User: The target is a DUF5133 domain-containing protein from Streptomycetaceae.

Target sequence: MLIAHPDVLRELVDRYTTLQARAGSGEPGPELRRRLEDTAYTLCVSTGTRTVDRALAEARRRLASAPGPAGPAVPDALSGTAAAAG

Starting binder: SLFAKLSKPARFAVRFALRHYRNDKRGFRRFADSFEEEVRNGAIKGIEDGHEEDAQRIVEIFKEAL

Folding the sequences together gives this model.
């Protein structure tokens, strides 16, 4: 991904993450599904990737690289400890 | 007309890109070139299902905007 500013990538990642959290473990309603799809497609276009999973990984990798080495992972306190060693 | 043939998500993505790069012509050229190269790699399904033609249309739209 050579073009999107970190602010744009951050906005898209935050938007997608928020929309997924609103969907929860169930299936999203039609409006939420459309917003997820629009955001996912824009992530793909902005990162030059083919799927939203690749787009998220690339965007997160770039954002973690910009603030410093691999960022501390804190989603599960135990899982994140290994990332802090690098 | 190419723009009108895009699916809704692809239209949103094109508008987002054109708007974001309005004041950054160099950034847009590099972005558009990078996207075309990805499509040209031949493995592009673009977006998962039913949208393969959108990727080629987006490449053409970006070339018209350069």
């Amino acid at each position: 991904m050579l073009i999107a500013h970190p602010d744009v990538l951050r906005e898209l990642v935050d938007r997608y993450t928020t929309l997924q959290a609103r969907a929860g473990s169930g299936e999203p309603g039609p409006e939420l599904r459309r917003r997820l799809e629009d955001t996912a497609y824009t992530l793909c276009v902005s990162t030059g990737t083919r799927t939203v999973d690749r787009a998220l990984a690339e965007a997160r990798r770039r954002l973690a690289s910009a603030p410093g080495p691999a960022g501390p992972a804190v989603p599960d306190a135990l899982s994140g400890t290994a990332a802090a060693a690098g | 007309s190419l723009f009108a043939k895009l699916s809704k998500p692809a239209r949103f993505a094109v508008r987002f890109a054109l708007r974001h790069y309005r004041n950054d012509k160099r950034g847009f050229r590099r972005f558009a070139d990078s996207f075309e190269e990805e499509v040209r790699n031949g493995a592009i399904k673009g977006i998962e299902d039913g949208h393969e033609e959108d990727a080629q249309r987006i490449v053409e739209i970006f070339k018209e905007a350069l």

Expert: All structures and outcomes here are computed predictions, not measurements, and real binding may differ.

User: What does A17H+R30E+K63R do to the binder?

Expert: Predicted affinity rises sharply, making this variant the running best. In the binder's first helix, Ala17 has no lasting contact, whereas His17 rests against target Val45 and Ser46. Binder position 30 only grazes target Ile3 either way, and position 63 stays off the interface. Binder Tyr21, Ser34 and Phe35 also gain contacts with target Val8, Ile3 and Leu2, respectively. Closer packing may help, but no single mutation can take the credit.

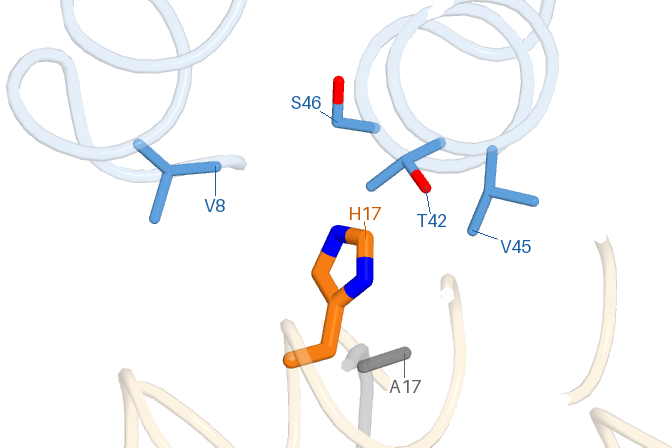
A17H is shown near target Val8, Thr42, Val45 and Ser46, with the old side chain gray, the new one orange and target residues blue. Only one of the repeated predictions is pictured each time, with dashes for its possible hydrogen bonds; the text counts only contacts that most of the models share.

User: What about F35M on that background?

Expert: Computed binding stays about level, so the running best is unchanged. In the binder's second helix, Met35 lies against target Leu2 and Val45 just as phenylalanine does, and binder His17 gains a hydrogen bond to target Ser46. Another large, nonpolar side chain apparently serves this patch equally well.

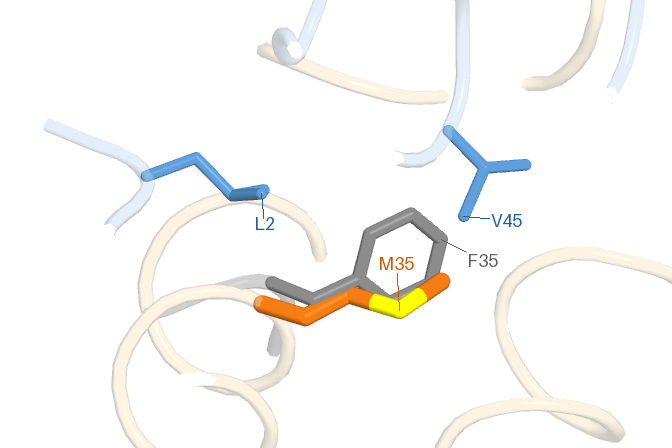
F35M is shown with target Leu2 and Val45.

User: And F35H?

Expert: This variant comes out far behind in the prediction. No reliable bound arrangement emerges, so its contacts are unknown. Histidine keeps a ring but is smaller and more polar, probably a poor match for the target's hydrophobic Leu2 and Val45.

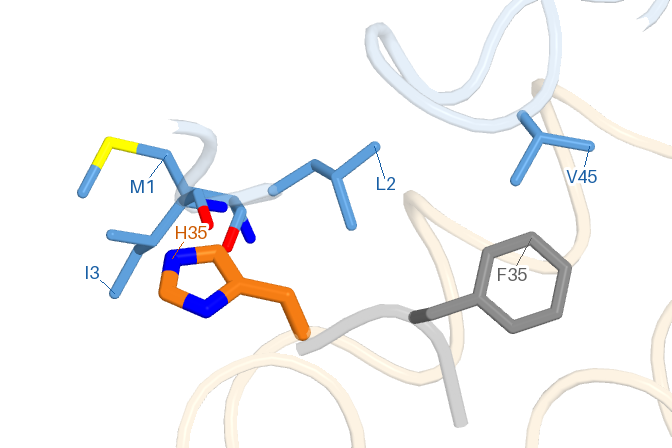
F35H is laid onto the earlier design's pose beside target Met1, Leu2, Ile3 and Val45.

User: How does F16T fare?

Expert: It is predicted to bind much more weakly. From the binder's first helix, Phe16 spans target Val8, Glu11, Leu12 and Thr42, while threonine reaches only Thr42. Other contacts shift too, including the loss of a hydrogen bond from binder Asp24 to target His5. The short side chain likely leaves much of this surface uncovered.

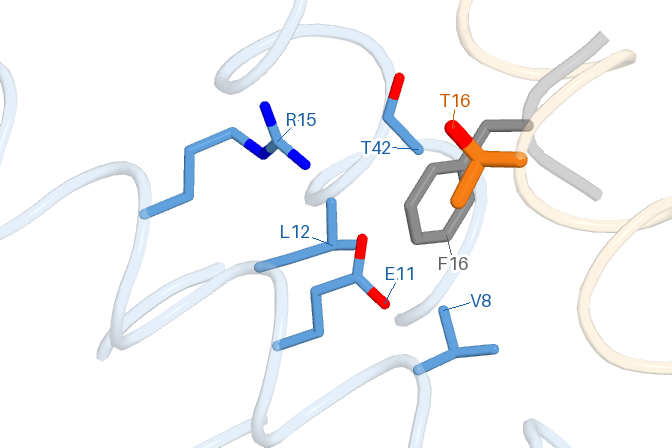
F16T appears with target Val8, Glu11, Leu12, Arg15 and Thr42.

User: What happens with E30R?

Expert: Predicted affinity hardly moves, and the binder keeps Glu30. This second-helix glutamate only brushes target Ile3, and the restored arginine finds no stable partner. Charge here seems unimportant, suggesting that R30E contributes little to the earlier gain.

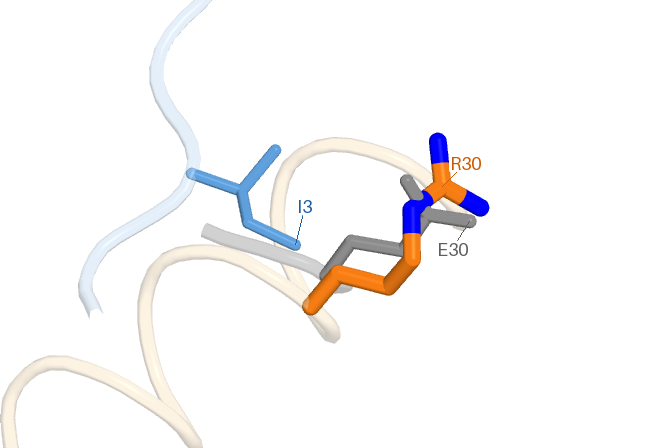
E30R is shown beside target Ile3.

User: And P9Y?

Expert: Computed binding goes down steeply. Pro9, in the binder's first helix, sits against target Tyr41. Tyrosine keeps that contact and adds packing and a hydrogen bond with target Glu37, but binder Ile58 loses touch with target Tyr41. The bulky ring may disturb the fit there, or proline may help shape the helix. An added hydrogen bond does not guarantee a gain.

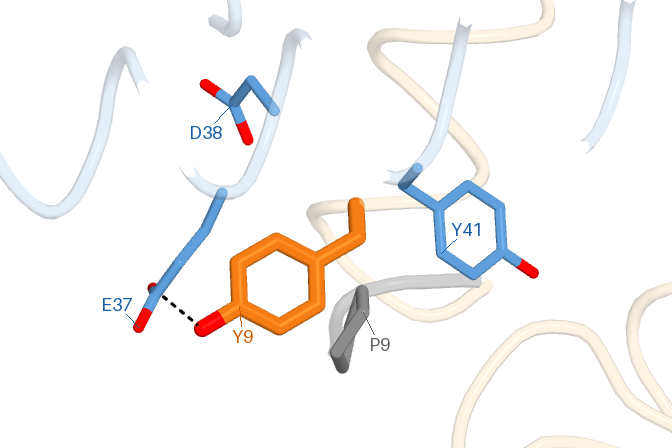
P9Y is drawn with target Glu37, Asp38 and Tyr41.

User: What does K8R do?

Expert: It is predicted to strengthen binding and joins the running best. Lys8, in the binder's first helix, only skims target Asp38. Arginine forms salt bridges with target Glu37 and Asp38 and lies along target Arg34. Its broad guanidinium group can engage both acids, which plausibly outweighs repulsion from the nearby positive charge.

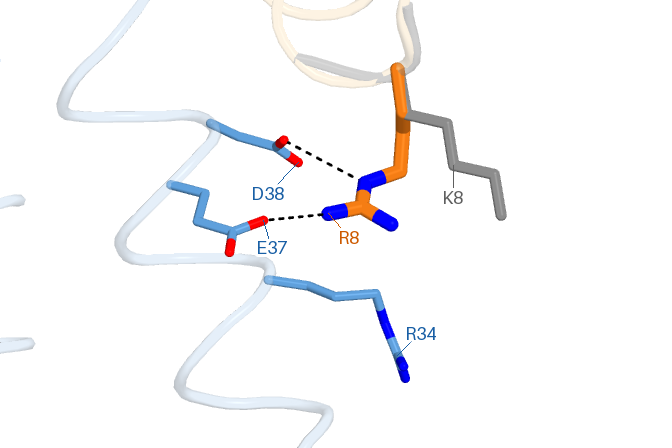
K8R is shown with target Arg34, Glu37 and Asp38.

User: How about I44F?

Expert: The variant comes out ahead in the prediction and becomes the running best. In a binder loop, Ile44 meets only target Gly48, while phenylalanine also covers target Cys44 and Val45. Nearby, target Arg50 gains a hydrogen bond from the backbone of binder Lys45 and a contact with binder Ile47. The wider ring may seat the whole loop more snugly.

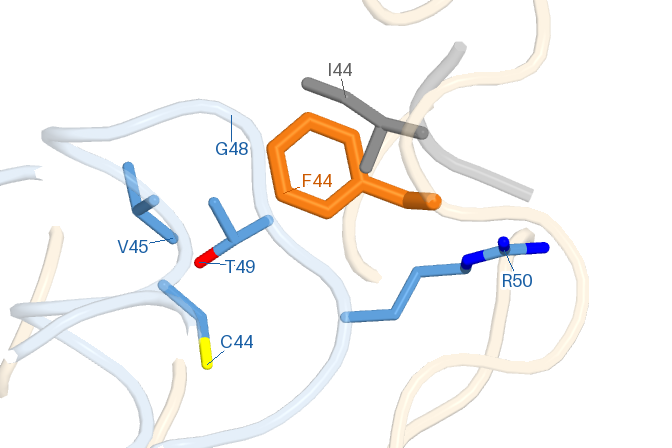
I44F appears with target Cys44, Val45, Gly48, Thr49 and Arg50.

User: What is the effect of E38A?

Expert: Computed binding is essentially unchanged, so the mutation is not kept. Glu38, in the binder's second helix, hydrogen-bonds to the backbone of target Met1 and leans on target Leu2. Alanine retains just a glancing touch on that leucine, so these contacts appear dispensable.

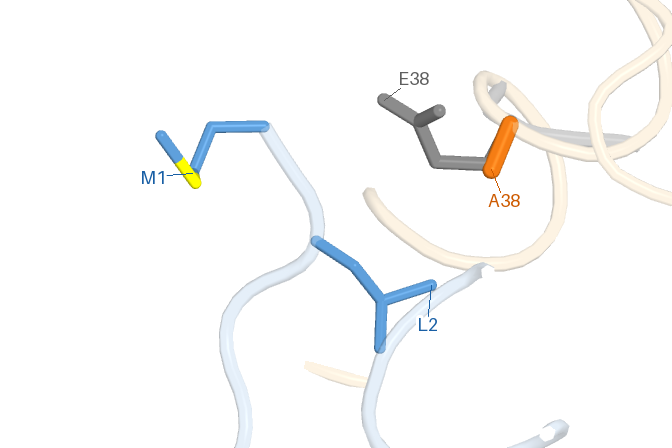
E38A is shown beside target Met1 and Leu2.

User: And F35T?

Expert: Predicted affinity falls a long way. Where binder Phe35 presses on target Leu2 and Val45, threonine scarcely reaches the leucine and misses the valine. The binder loop's contacts with target Arg50 also rearrange. Alongside the methionine and histidine results, this suggests that the position needs nonpolar bulk, aromatic or not.

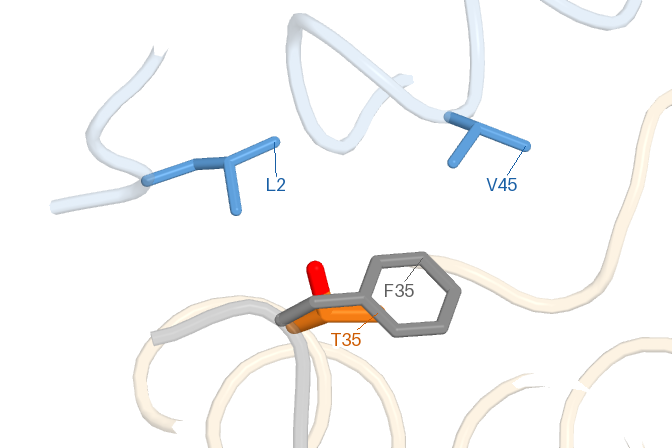
F35T is drawn with target Leu2 and Val45.

User: What about F16Y?

Expert: It comes out about even in the prediction, and the binder keeps Phe16. Tyrosine preserves the contacts with target Glu11, Leu12 and Thr42, reaches target Val8 and hydrogen-bonds to that glutamate. The ring probably does the work, with the new bond perhaps only replacing bonds to water.

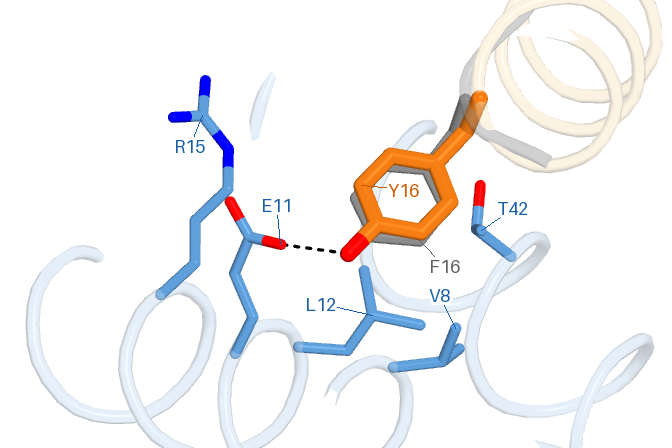
F16Y is shown with target Val8, Glu11, Leu12, Arg15 and Thr42.

User: How does A10V+F16L+E48D compare?

Expert: The combination is predicted to weaken binding greatly. Binder Val10 touches target Tyr41, as alanine does. Binder Leu16 holds target Leu12 and Thr42 but loses Glu11, and binder Asp48 lacks the glutamate's backbone hydrogen bond to target Arg50. The binder's Phe44 and Ile47 shed contacts as well. Losing the ring at position 16 would fit the F16T result, but the mutations cannot be separated here.

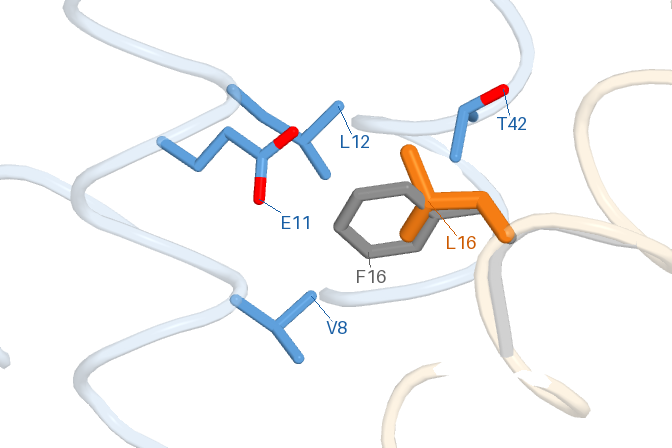
F16L is shown with target Val8, Glu11, Leu12 and Thr42, with the old binder laid onto the new pose.

User: What does H17S do?

Expert: Predicted affinity holds roughly steady, and His17 stays in the binder. Serine gives up the contacts with target Val45 and Ser46 at no evident cost. Histidine's packing therefore seems unnecessary in this background, and the contacts leave the large gain from A17H+R30E+K63R unexplained.

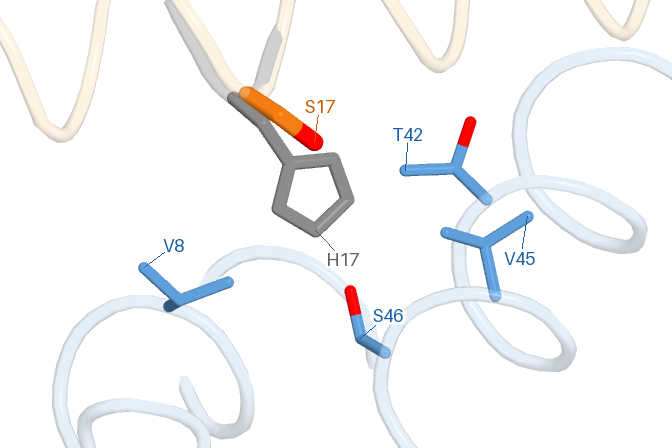
H17S appears with target Val8, Thr42, Val45 and Ser46.

User: And E38M+G50E+A55M?

Expert: This variant is predicted to bind about as tightly as the running best, which stands. Binder Met38 keeps touching target Leu2 and trades the hydrogen bond to target Met1 for contact with target Gly48. The binder's loop position 50 loses a faint touch on target Tyr41, while Met55 in its third helix settles against that ring more fully than alanine. These changes may cancel, or each may matter little.

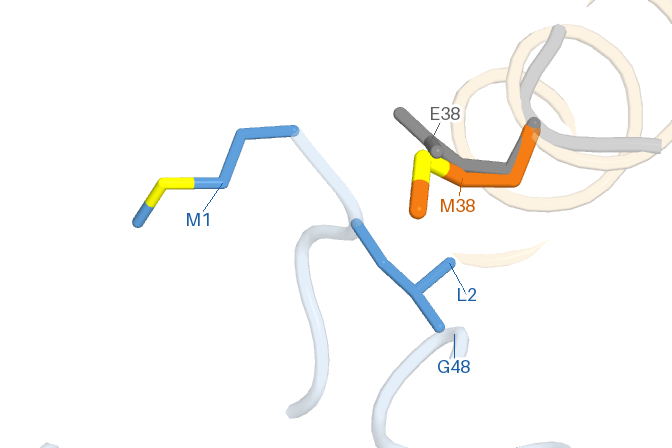
E38M is drawn with target Met1, Leu2 and Gly48.

User: What happens with E48A?

Expert: There is no real change in computed binding, so the binder retains Glu48. With alanine, this loop position loses its backbone-to-backbone hydrogen bond with target Arg50. Losing that bond alone is thus unlikely to explain the result for A10V+F16L+E48D.

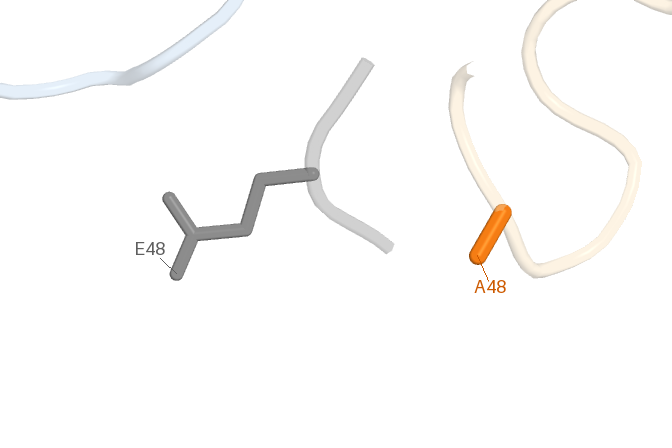
E48A is shown with the old binder laid onto the new pose and no target residue near enough to draw.

User: How about I47N?

Expert: The prediction is about a tie, leaving the running best in place. Binder Ile47 nestles against target Tyr41 and Arg50, whereas asparagine hydrogen-bonds to the arginine instead. This loop site seems to accept a polar contact in place of nonpolar packing.

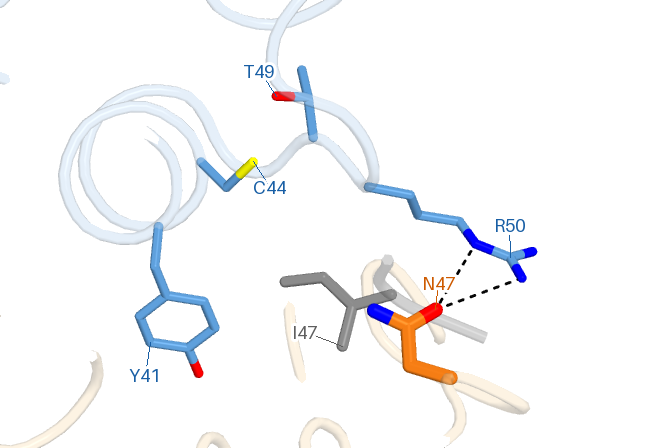
I47N appears with target Tyr41, Cys44, Thr49 and Arg50.

User: And E60R?

Expert: Predicted affinity is much the same, and the mutation is not carried forward. Neither residue at this site in the binder's third helix engages the target. Binder Phe44 and Ile47 slip off target Val45 and Tyr41, respectively, as they also do with E48A, so those particular contacts may be marginal.

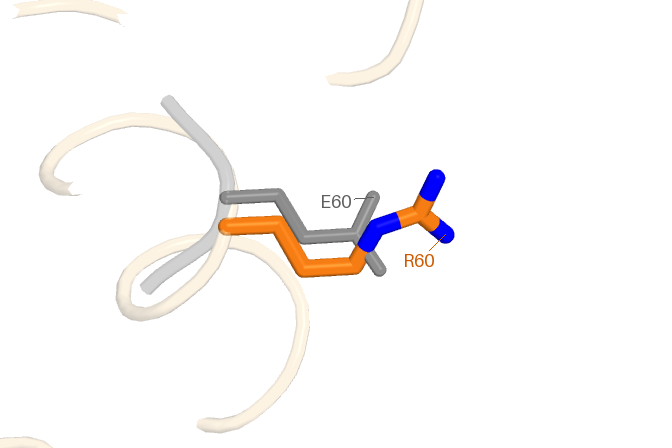
E60R is shown with no target residue close enough to draw.

User: Which design is best overall?

Expert: It carries K8R+A17H+R30E+I44F+K63R and is predicted to bind far more tightly than the start, with a confidently modelled interface.

Final binder: SLFAKLSRPARFAVRFHLRHYRNDKRGFREFADSFEEEVRNGAFKGIEDGHEEDAQRIVEIFREAL

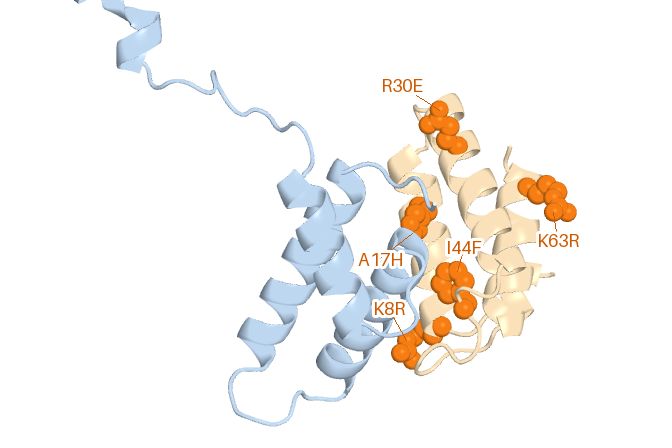
The whole final complex shows the target in pale blue and the binder in pale orange, with side chains that differ from the start as orange spheres.

User: What does this target want from a binder?

Expert: The predictions favor large, mostly nonpolar side chains at the main contact sites. Binder position 16 suits phenylalanine or tyrosine against target Glu11, Leu12 and Thr42. Binder position 35 suits phenylalanine or methionine against target Leu2 and Val45, and position 44 does better with phenylalanine than isoleucine near target Cys44 and Gly48. They also favor arginine at binder position 8, facing target Glu37 and Asp38, and proline at position 9 against target Tyr41.

The binder's His17, Glu30 and Arg63 are favored as a set, though none is shown to be essential, and its positions 38, 47, 48 and 60 tolerate the single mutations tried. The predictions argue against threonine at binder position 16, threonine or histidine at 35, tyrosine at 9, and the combination A10V+F16L+E48D.